# Shaping an antibody Fv against a RelE/StbE toxin

The starting design is an antibody Fv that meets its target mainly through the heavy chain. The target is a type II toxin-antitoxin mRNA interferase toxin of the RelE/StbE family, from Leptolyngbyaceae.

Target sequence: MAYRVEFKTEALAEIERLSPTNQERVLRKIRWLGDHFEQLTPQALTGNLSGLFKLRIGDYRSLYSFNDETELITIHRIGHRSGIYL

Starting design: VH: QVQLLESGGGLVQPGRSLRLSCAASGFDVSDSDMHWVRQPPGKGLEWVSGSYSGDGSTVYADSVKGRFTISRDSAKNSLHLQMNSLRVEDTALYYCAKIDFLFSARGGLSEAIDIWGQGTMVTVSS VL: AIRMTQSPSSLSASVGDRVTITCRASQSIRNDLNWYQQKPGKAPNLLIYAASTLKSGVPSRFSGSGSGTDFTLTISSLQPEDFATYYCQQSLSSEWTFGGGTKVEIK

Structure prediction before any mutation:
């Protein structure tokens, strides 16, 4: 079963600041994450980002959490790799 | 400004072929999911085929499988539908459609057709 | 493919009436259901997506409800510009399907 995807308000705002081309690329990869999540090993983050996971999208990253009981992925942040971990 | 313009329709005899084109502007066809949807005169909408940019897959309605082929031309920024072995029941207005991502009130990711072309008419008649 | 059954196929109503259109899927589609409005001679317009979310600019008299297999489009107070045909469409599977349509005529 594919996981549903929901975005926190901050992540929606971060998407809106991307160019239209980058918005589509990022959203398509996030849809792909939801569709294939059961076959993936989530890449956990450490330190002050413990509890979150990352998805690589070219030069961008998406930080997310998930709940297997509800089959839901929650997108917390989206940003360029050079600044998103700060 | 996103725009879609279909062409290539016409009157053909059963068993013949046509190739529809959809010229896109305001976005890159290679980055989007694109569909063909048809509507026979006086009848309802029927989904025909989809081309998915994420995994490169193509999907077809059962009524056209094996006869129609959807494809993209990145150089021309266009979507195409090759229609072979045409039948009278393929008579319809053919729309090109761009799939957009949309967000529900709670931030849920959804997909729908927000941008349609004007359609190109295909008439299959002896 | 997931079959979408829409009812009624047509209806007539007066301005101000509450109009209800139903759509049923042959299997669960969660909330991956869209509603479109089509006026004669025009391409369809997206009205509602994700079963119940109104597209920007759509009047609040339109509402959608349901999940799973049974869905409803409601027009709370029918207006003359609502004369149109309405279609439901599922987006759960990669093979999309439309309902047969409901023609709404204003008396």
């Amino acid at each position: 079963m594919a996981y549903r995807v929901e975005f926190k308000t901050e992540a929606l705002a971060e998407i809106e600041r991307l160019s239209p081309t980058n918005q589509e690329r990022v959203l398509r990869k996030i849809r792909w994450l939801g569709d294939h999540f059961e076959q993936l090993t989530p890449q956990a983050l450490t330190g002050n980002l413990s509890g979150l996971f990352k998805l690589r999208i070219g030069d961008y990253r998406s930080l997310y959490s998930f709940n297997d009981e509800t089959e839901l992925i929650t997108i917390h942040r989206i940003g360029h790799r050079s600044g998103i971990y700060l | 400004q996103v725009q879609l313009l279909e062409s290539g329709g016409g009157l053909v005899q059963p068993g013949r072929s046509l190739r529809l084109s959809c010229a896109a502007s305001g976005f890159d066809v290679s980055d989007s999911d694109m569909h063909w949807v048809r509507q026979p005169p006086g009848k309802g909408l029927e989904w025909v085929s989809g081309s998915y940019s994420g995994d490169g897959s193509t999907v077809y309605a059962d009524s056209v499988k094996g006869r129609f082929t959807i494809s993209r031309d990145s150089a021309k920024n266009s979507l195409h539908l090759q229609m072979n072995s045409l039948r009278v029941e393929d008579t319809a207005l053919y729309y090109c459609a761009k799939i957009d991502f949309l967000f529900s009130a709670r931030g849920g990711l959804s997909e729908a057709i927000d941008i349609w072309g004007q359609g190109t008419m295909v008439t299959v008649s002896s | 493919a997931i079959r979408m059954t829409q009812s009624p196929s047509s209806l007539s109503a007066s301005v101000g009436d509450r109009v209800t259109i139903t759509c049923r899927a042959s299997q669960s589609i969660r909330n991956d259901l869209n509603w479109y409005q089509q006026k004669p001679g025009k391409a369809p317009n997206l009205l509602i997506y994700a079963a119940s979310t109104l597209k920007s600019g759509v009047p609040s008299r339109f509402s959608g409800s349901g999940s799973g297999t049974d869905f409803t489009l409601t027009i709370s107070s029918l207006q003359p510009e609502d004369f149109a045909t309405y279609y439901c469409q599922q987006s759960l599977s990669s093979e999309w399907t439309f309902g047969g349509g409901t023609k709404v005529e204003i008396k």

CDR-H1 and CDR-H2 face a target helix carrying Arg25, Arg28 and Arg31. CDR-H3 lays hydrophobic side chains between that helix and the first strand, pairing its backbone with Val5 and Phe7, while CDR-L1 reaches the N-terminus.

Binder residues are marked VH or VL and numbered sequentially along each chain; unmarked residues are the target's. Each variant is compared with its parent, the best design so far. All structures and binding effects here are computed, and none is an experimental observation.

## The charged helix and the loops facing it

VH Asp31 forms a salt bridge with Arg25, VH Lys98 forms one with Glu24, and VH Phe103 rests on Phe7, Leu12 and Leu27. What happens with tyrosine, serine and tyrosine in their respective places? Predicted affinity falls steeply, and the model finds no reliable pose. Losing both charge pairs is a plausible cause, though the replacements cannot be judged separately.

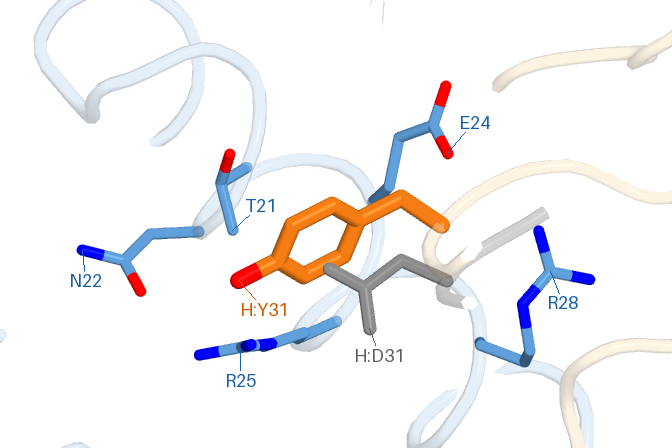
Tyrosine in place of VH Asp31, laid onto the parent's pose near Arg25 and Arg28, with the old side chain gray, the new one orange and target residues blue. In every panel, a dashed line is a polar contact in that particular model; the text follows the consensus of the predictions, so the two can differ.

What about glycine in place of VH Ser53, which hydrogen-bonds to Arg28, and methionine in place of VH Phe101, which lies against Leu27, Arg28 and Arg31? The variant is far less likely to bind, by the model, and its placement is uncertain. A flexible methionine may substitute poorly for a flat ring, or glycine may loosen CDR-H2.

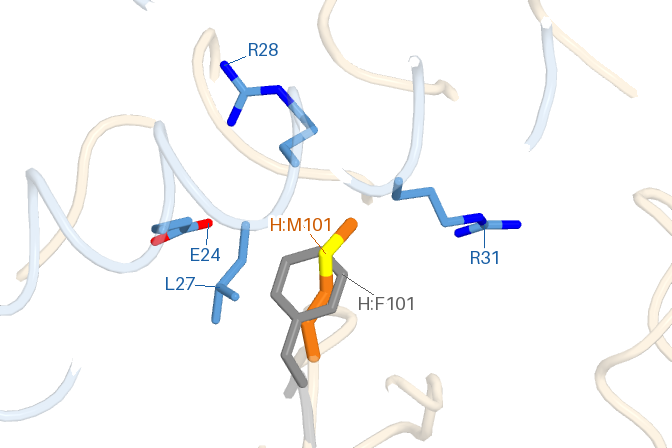
Methionine in place of VH Phe101, with Glu24, Leu27, Arg28 and Arg31.

VH Asp33 pairs with Arg28 and Arg31, while VH Gly54 only grazes Arg28. How do tyrosine and serine fare in their respective places, along with glutamate in place of VH Asp31, the partner of Arg25? Predicted affinity is much lower, with no dependable pose. Glutamate preserves the charge, so suspicion falls more on exchanging the acid at VH 33 for a bulky ring.

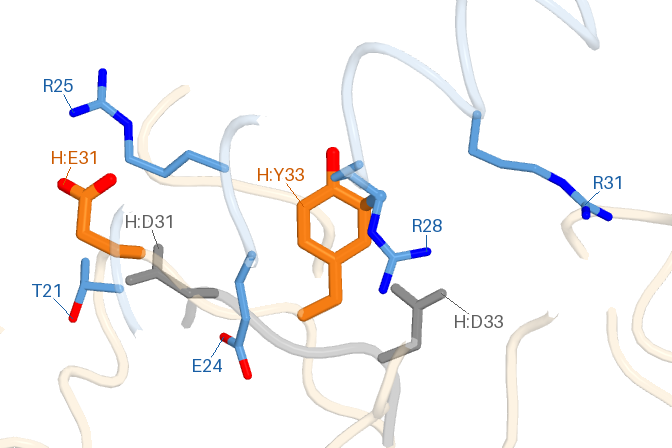
Glutamate and tyrosine in place of VH Asp31 and Asp33, near Arg25, Arg28 and Arg31.

Does aspartate alone in place of VH Gly54, at the fringe of Arg28, make a difference? It is predicted to impair binding, and the starting design remains the parent. The aspartate leans on Arg28 and forms a salt bridge with Arg31, favorable-looking contacts that leave the loss unexplained.

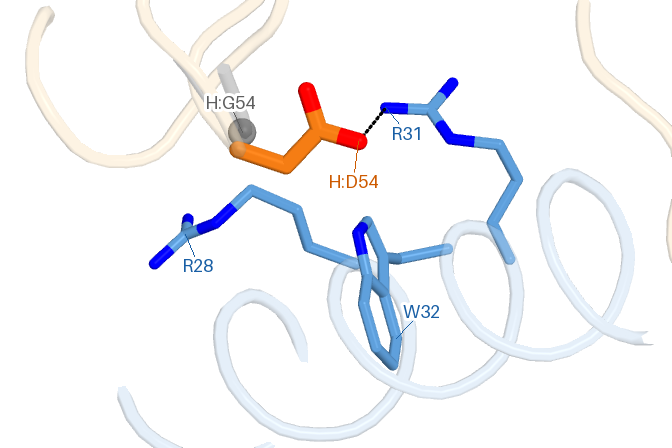
Aspartate in place of VH Gly54, with Arg28, Arg31 and Trp32.

## CDR-H3 between strand and helix

VH Gly107 makes a backbone hydrogen bond with Phe7. What follows from leucine in its place, plus aspartate in place of VH Ser53, which bonds to Arg28? The pair is predicted to be strongly deleterious, and no convincing complex emerges. Leucine might disturb the backbone pairing, or aspartate might fit badly despite the nearby positive charge.

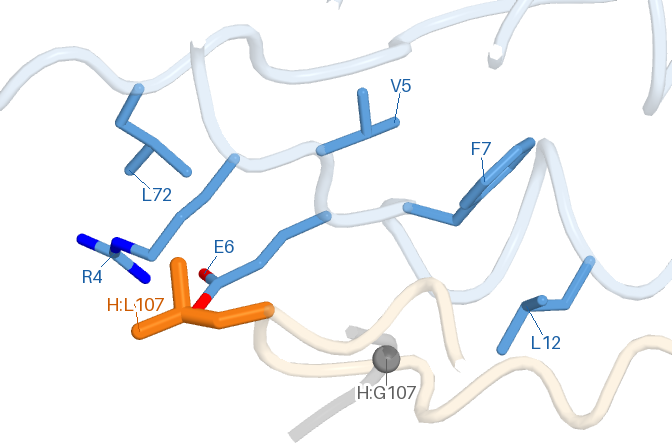
Leucine in place of VH Gly107, laid onto the parent's pose near Val5, Glu6, Phe7 and Leu12.

And tyrosine alone in place of VH Gly107, the backbone partner of Phe7? Predicted affinity falls sharply, and the pose becomes unreliable. This replacement is responsible by itself, perhaps because a broad, rigid ring cannot be accommodated beside the strand.

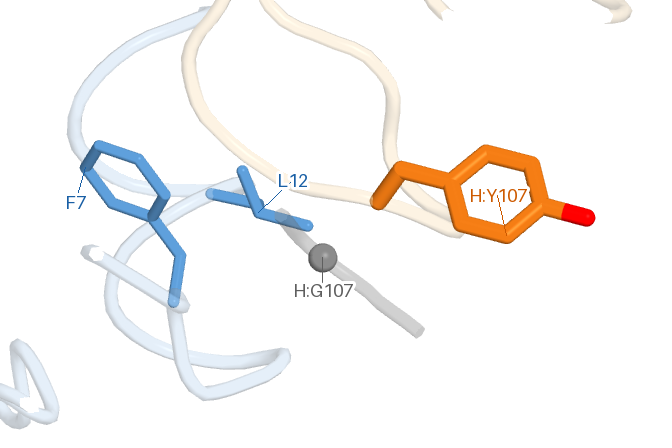
Tyrosine in place of VH Gly107, with Phe7 and Leu12.

Consider alanine in place of VH Ser53 (bonded to Arg28), isoleucine in place of VH Phe103 (on Phe7, Leu12 and Leu27) and arginine in place of VH Gly108 (brushing Val5 and Glu6). Where does that lead? Predicted affinity rises, and this variant becomes the parent. VH Ala53 nestles against Arg28, VH Ile103 keeps Phe7 and Leu12, and VH Arg108 approaches the like-charged Arg4. Compact nonpolar packing may help, but no replacement can claim the gain alone.

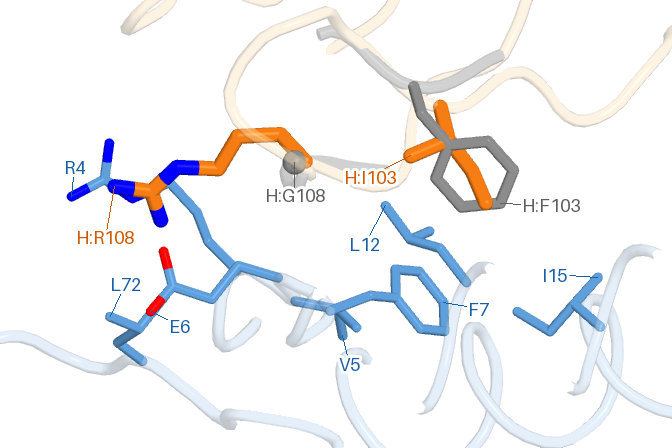
Isoleucine and arginine in place of VH Phe103 and Gly108, near Arg4, Glu6, Phe7 and Leu12.

## Along the helix and beside Phe7

In this parent, VH Asp31 has only a backbone-mediated hydrogen bond to Arg28, VH Glu111 pairs with Arg31, and VL Ile29 has no lasting target contact. What do glutamate, arginine and valine in their respective places do? Together they are predicted to improve binding, and all are carried forward. VH Glu31 forms a salt bridge with Arg25, probably helped by its extra length. VH Arg111 lies against Arg31 and pairs with Asp35, which may offset the repulsion between the arginines.

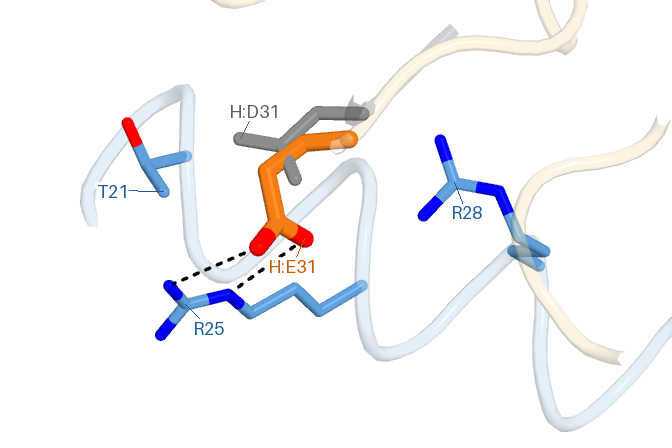
Glutamate in place of VH Asp31, with Thr21, Arg25 and Arg28.

VH Glu31, VH Lys98 and VH Arg111 now pair with Arg25, Glu24 and Asp35. How does the design respond to tryptophan, asparagine and phenylalanine in their respective places? It is much less likely to bind, by the model, which settles on no trustworthy pose. Neutral side chains cannot form those salt bridges, suggesting that the charge pairs matter collectively.

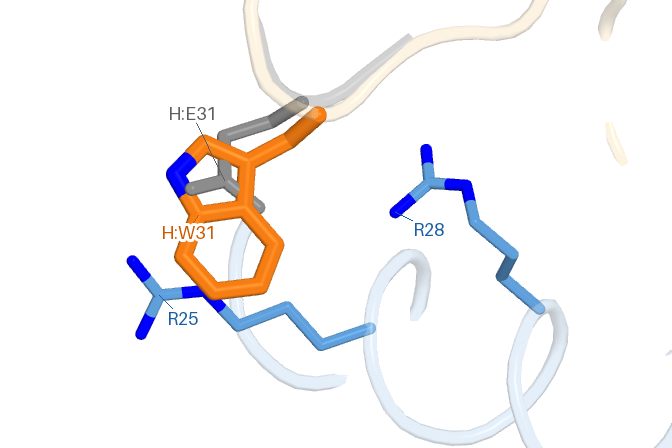
Tryptophan in place of VH Glu31, laid onto the parent's pose beside Arg25 and Arg28.

What if arginine stands in place of both VH Gly54, which skims Arg28, and VH Gly107, whose backbone bonds to Phe7? The combination is predicted to be neutral, so the parent stays. VH Arg54 covers Arg28, Lys29 and Trp32, bringing its charge near that of Lys29. VH Arg107 keeps the backbone bond, adds another hydrogen bond to Phe7 and touches Leu12. Added contact and repulsion may cancel, and a long, flexible side chain evidently can fit at VH 107.

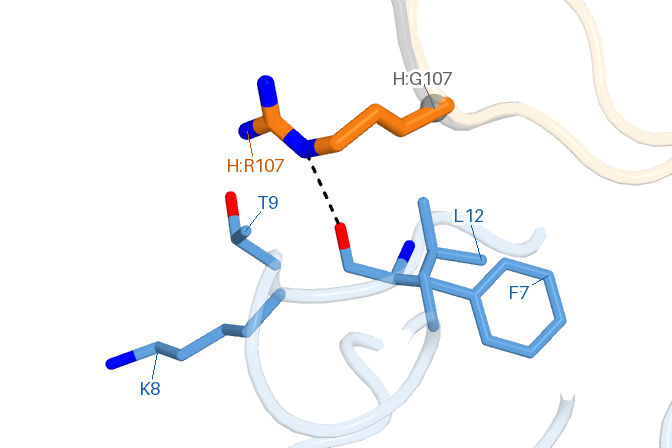
Arginine in place of VH Gly107, with Phe7, Lys8, Thr9 and Leu12.

How about serine alone in place of VH Gly107, opposite the backbone of Phe7? Predicted affinity is higher, making this the new parent. The same backbone bond persists with nothing added, so contacts do not explain the gain. Serine, being less flexible than glycine, may steady the loop.

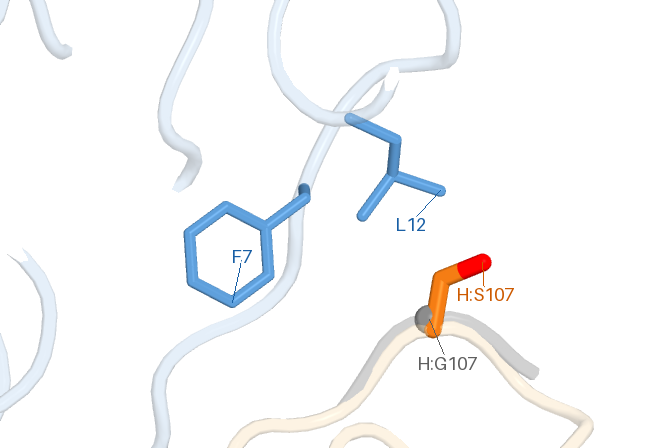
Serine in place of VH Gly107, with Phe7 and Leu12.

VH Ser32 lightly touches Glu24 and Arg28, and VH Gly54 lightly touches Arg28. What comes of arginine and tyrosine in their respective places? They are predicted to impair binding severely. VH Tyr54 spreads over Arg28, Lys29 and Trp32 and hydrogen-bonds to Lys29. VH Arg32 pairs with Glu24 but sits near Arg28, and VH Lys98 loses its own bridge to Glu24. The new salt bridge may simply displace an existing one while adding repulsion.

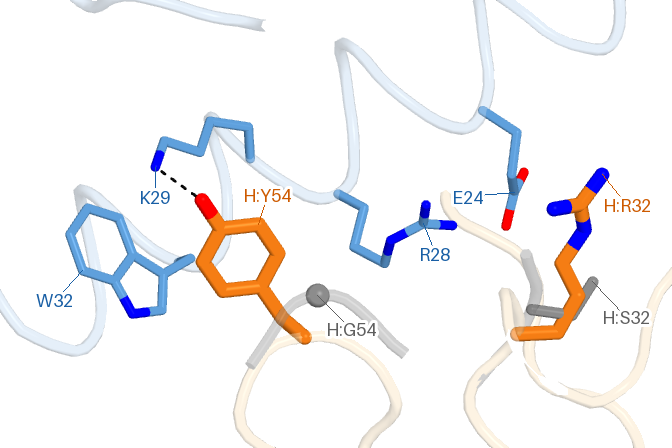
Arginine and tyrosine in place of VH Ser32 and Gly54, with Glu24, Arg28, Lys29 and Trp32.

## The rim of the interface

VH Arg111 lies against Arg31 and pairs with Asp35. VL Arg30 touches Met1 and Arg4, bonds to the Ala2 backbone and pairs with Glu71. What is the effect of histidine and valine in their respective places? Predicted affinity falls a long way. VH His111 hydrogen-bonds to Arg31 and VL Val30 touches only Arg4. Both salt bridges are gone, and either loss could contribute.

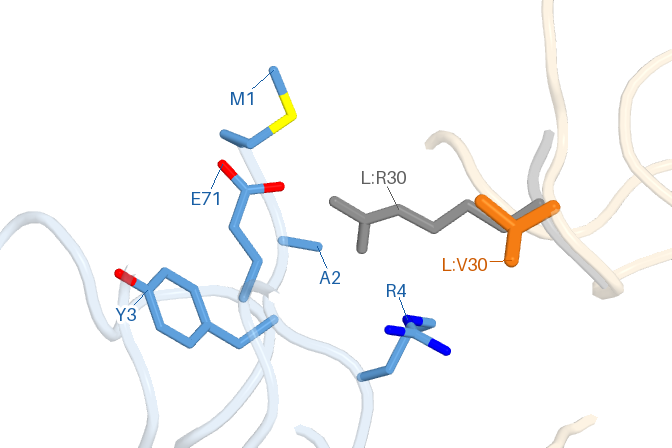
Valine in place of VL Arg30, with Met1, Ala2, Arg4 and Glu71.

How does the current parent take aspartate in place of both VH Gly54, still at the edge of Arg28, and VH Ser104, which has no persistent target contact? The pair is predicted to be beneficial and is carried forward. VH Asp54 now forms a salt bridge with Arg28 and contacts Lys29 and Trp32, while VH Asp104 stays off the target. Elsewhere, VH Asp55 bonds to His36, VH Ile103 reaches Leu27, and VH Arg108 leaves Arg4 and Glu6. Since aspartate at VH 54 lowered predicted affinity in the starting design, the gain may depend on the altered surroundings or on VH Asp104.

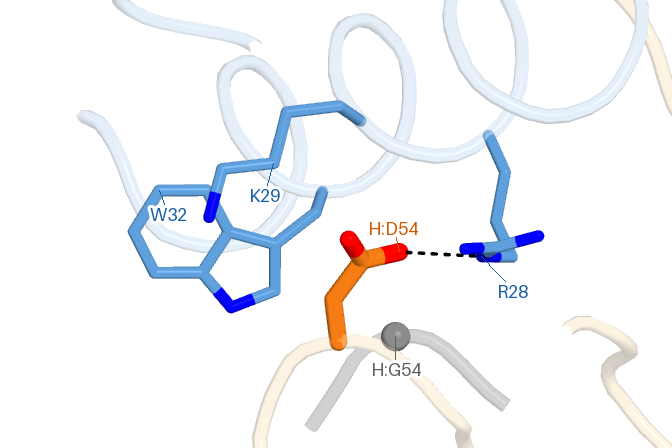
Aspartate in place of VH Gly54, with Arg28, Lys29 and Trp32.

What about serine in place of both VH Asp55, bonded to His36, and VL Arg30, which engages Ala2, Arg4 and Glu71? Predicted affinity is essentially unchanged, and the parent is kept. VH Ser55 merely brushes Trp32 and His36, and VL Ser30 does the same to Arg4. These outlying bonds seem dispensable, perhaps because repulsion from Arg4 disappears too. That hints that histidine at VH 111 was the costlier partner of valine at VL 30.

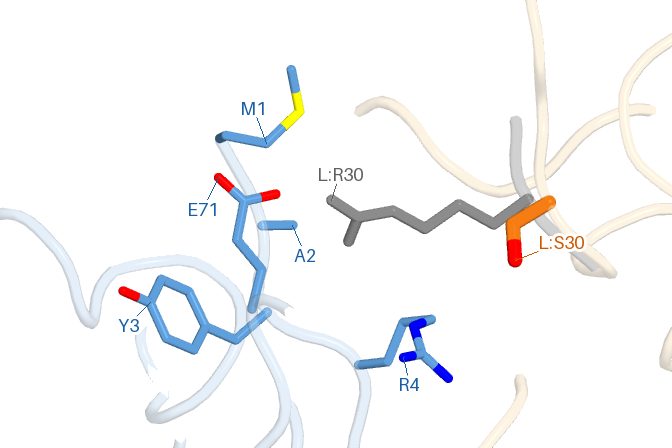
Serine in place of VL Arg30, with Ala2, Arg4 and Glu71.

## The hydrophobic patch around Val5 and Leu27

VH Leu109 bonds to the Val5 backbone and contacts Val5, Phe7, Leu27, Ile30 and Arg31. What results from isoleucine in its place, with leucine in place of VH Ser107 (bonded to Phe7) and tyrosine in place of VL Arg30 (engaging Ala2, Arg4 and Glu71)? Predicted affinity is far lower. Both CDR-H3 backbone bonds survive and VH Leu107 touches Leu12, but VH Ile109 loses Phe7 and Ile30, and VL Tyr30 retains only Arg4. Isoleucine branches closer to the backbone than leucine and may fill this patch less well, though it is not tested alone.

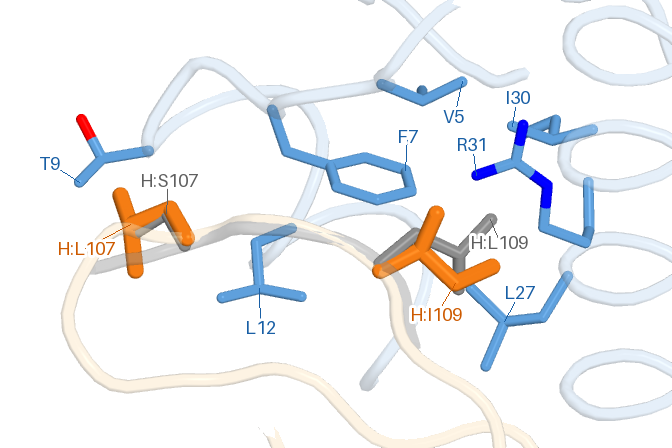
Leucine and isoleucine in place of VH Ser107 and Leu109, near Val5, Phe7, Leu12, Leu27 and Ile30.

Suppose isoleucine in place of VH Leu109, on that same patch, comes with tryptophan in place of VH Arg111, the partner of Asp35, and asparagine in place of VL Leu92, which makes no steady contact. What then? The set is predicted to be highly deleterious, and the model cannot place it with confidence. Altered packing and a forfeited salt bridge are both plausible causes.

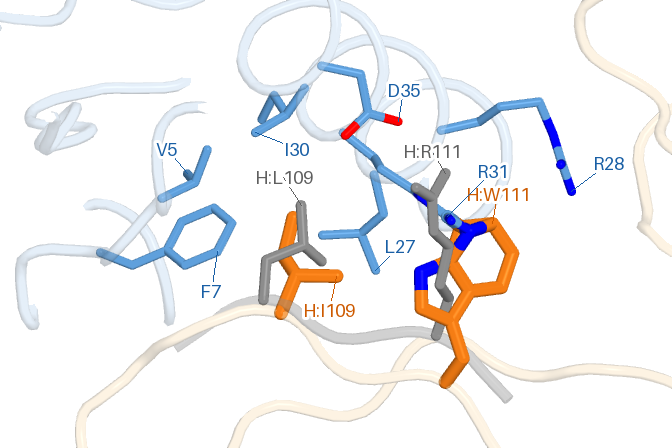
Isoleucine and tryptophan in place of VH Leu109 and Arg111, near Val5, Phe7, Leu27, Arg31 and Asp35.

VH Asp54 pairs with Arg28, VH Ile103 sits on Phe7, Leu12 and Leu27, and VH Leu109 fills the space between Val5 and Ile30. How do serine, lysine and tyrosine do in their respective places? Predicted affinity falls heavily, leaving no credible pose. The likely difficulties are a lost charge pair, a charge among nonpolar residues and a ring too large for the leucine's space.

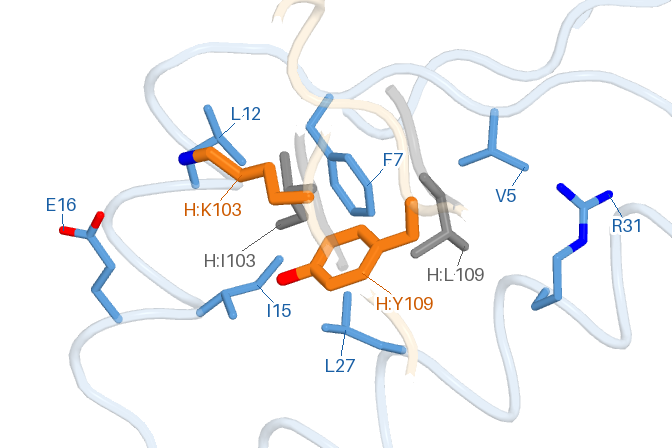
Lysine and tyrosine in place of VH Ile103 and Leu109, laid onto the parent's pose near Val5, Phe7, Leu12 and Leu27.

## What this target asks of a binder

The best design overall is the parent that gained the two aspartates. It differs from the start by VH Glu31, Ala53, Asp54, Ile103, Asp104, Ser107, Arg108 and Arg111, and by VL Val29. Its predicted affinity is much higher, and its interface is modelled with confidence.

Final design: VH: QVQLLESGGGLVQPGRSLRLSCAASGFDVSESDMHWVRQPPGKGLEWVSGSYADDGSTVYADSVKGRFTISRDSAKNSLHLQMNSLRVEDTALYYCAKIDFLIDARSRLSRAIDIWGQGTMVTVSS VL: AIRMTQSPSSLSASVGDRVTITCRASQSVRNDLNWYQQKPGKAPNLLIYAASTLKSGVPSRFSGSGSGTDFTLTISSLQPEDFATYYCQQSLSSEWTFGGGTKVEIK

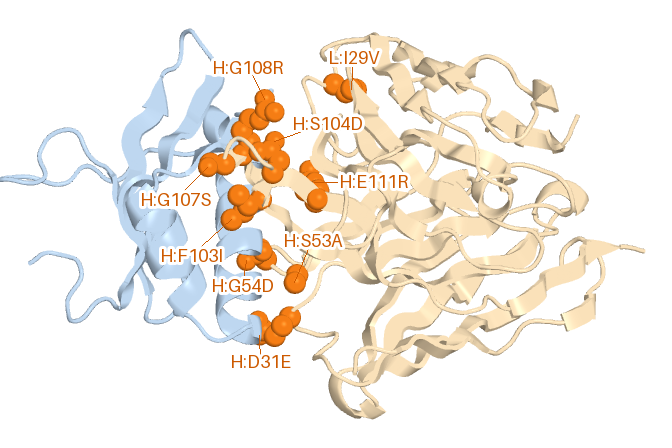
The whole final complex, with the target pale blue, the binder pale orange and side chains that differ from the start as orange spheres.

The predictions favor a nonpolar CDR-H3 core, with phenylalanine at VH 101, isoleucine at VH 103 and leucine at VH 109 covering Val5, Phe7, Leu12, Leu27 and Ile30. Backbone bonds from VH 107 and VH 109 tie this loop to the strand. Serine at VH 107 is the only replacement predicted to help on its own.

Around that core, they favor matched charges: acids at VH 31 and, in the right setting, VH 54 for Arg25 and Arg28, lysine at VH 98 for Glu24, and arginine at VH 111 for Asp35. Aspartate at VH 33 and a small alanine at VH 53 sit against Arg28. VH 55 and VL 30 appear more forgiving, at least toward serine.

The predictions argue against tyrosine at VH 107. Less firmly, because the replacements came in groups, they disfavor aromatic rings in place of the charged VH residues, a competitor for Glu24 at VH 32, a charge at VH 103 and reshaping VH Leu109.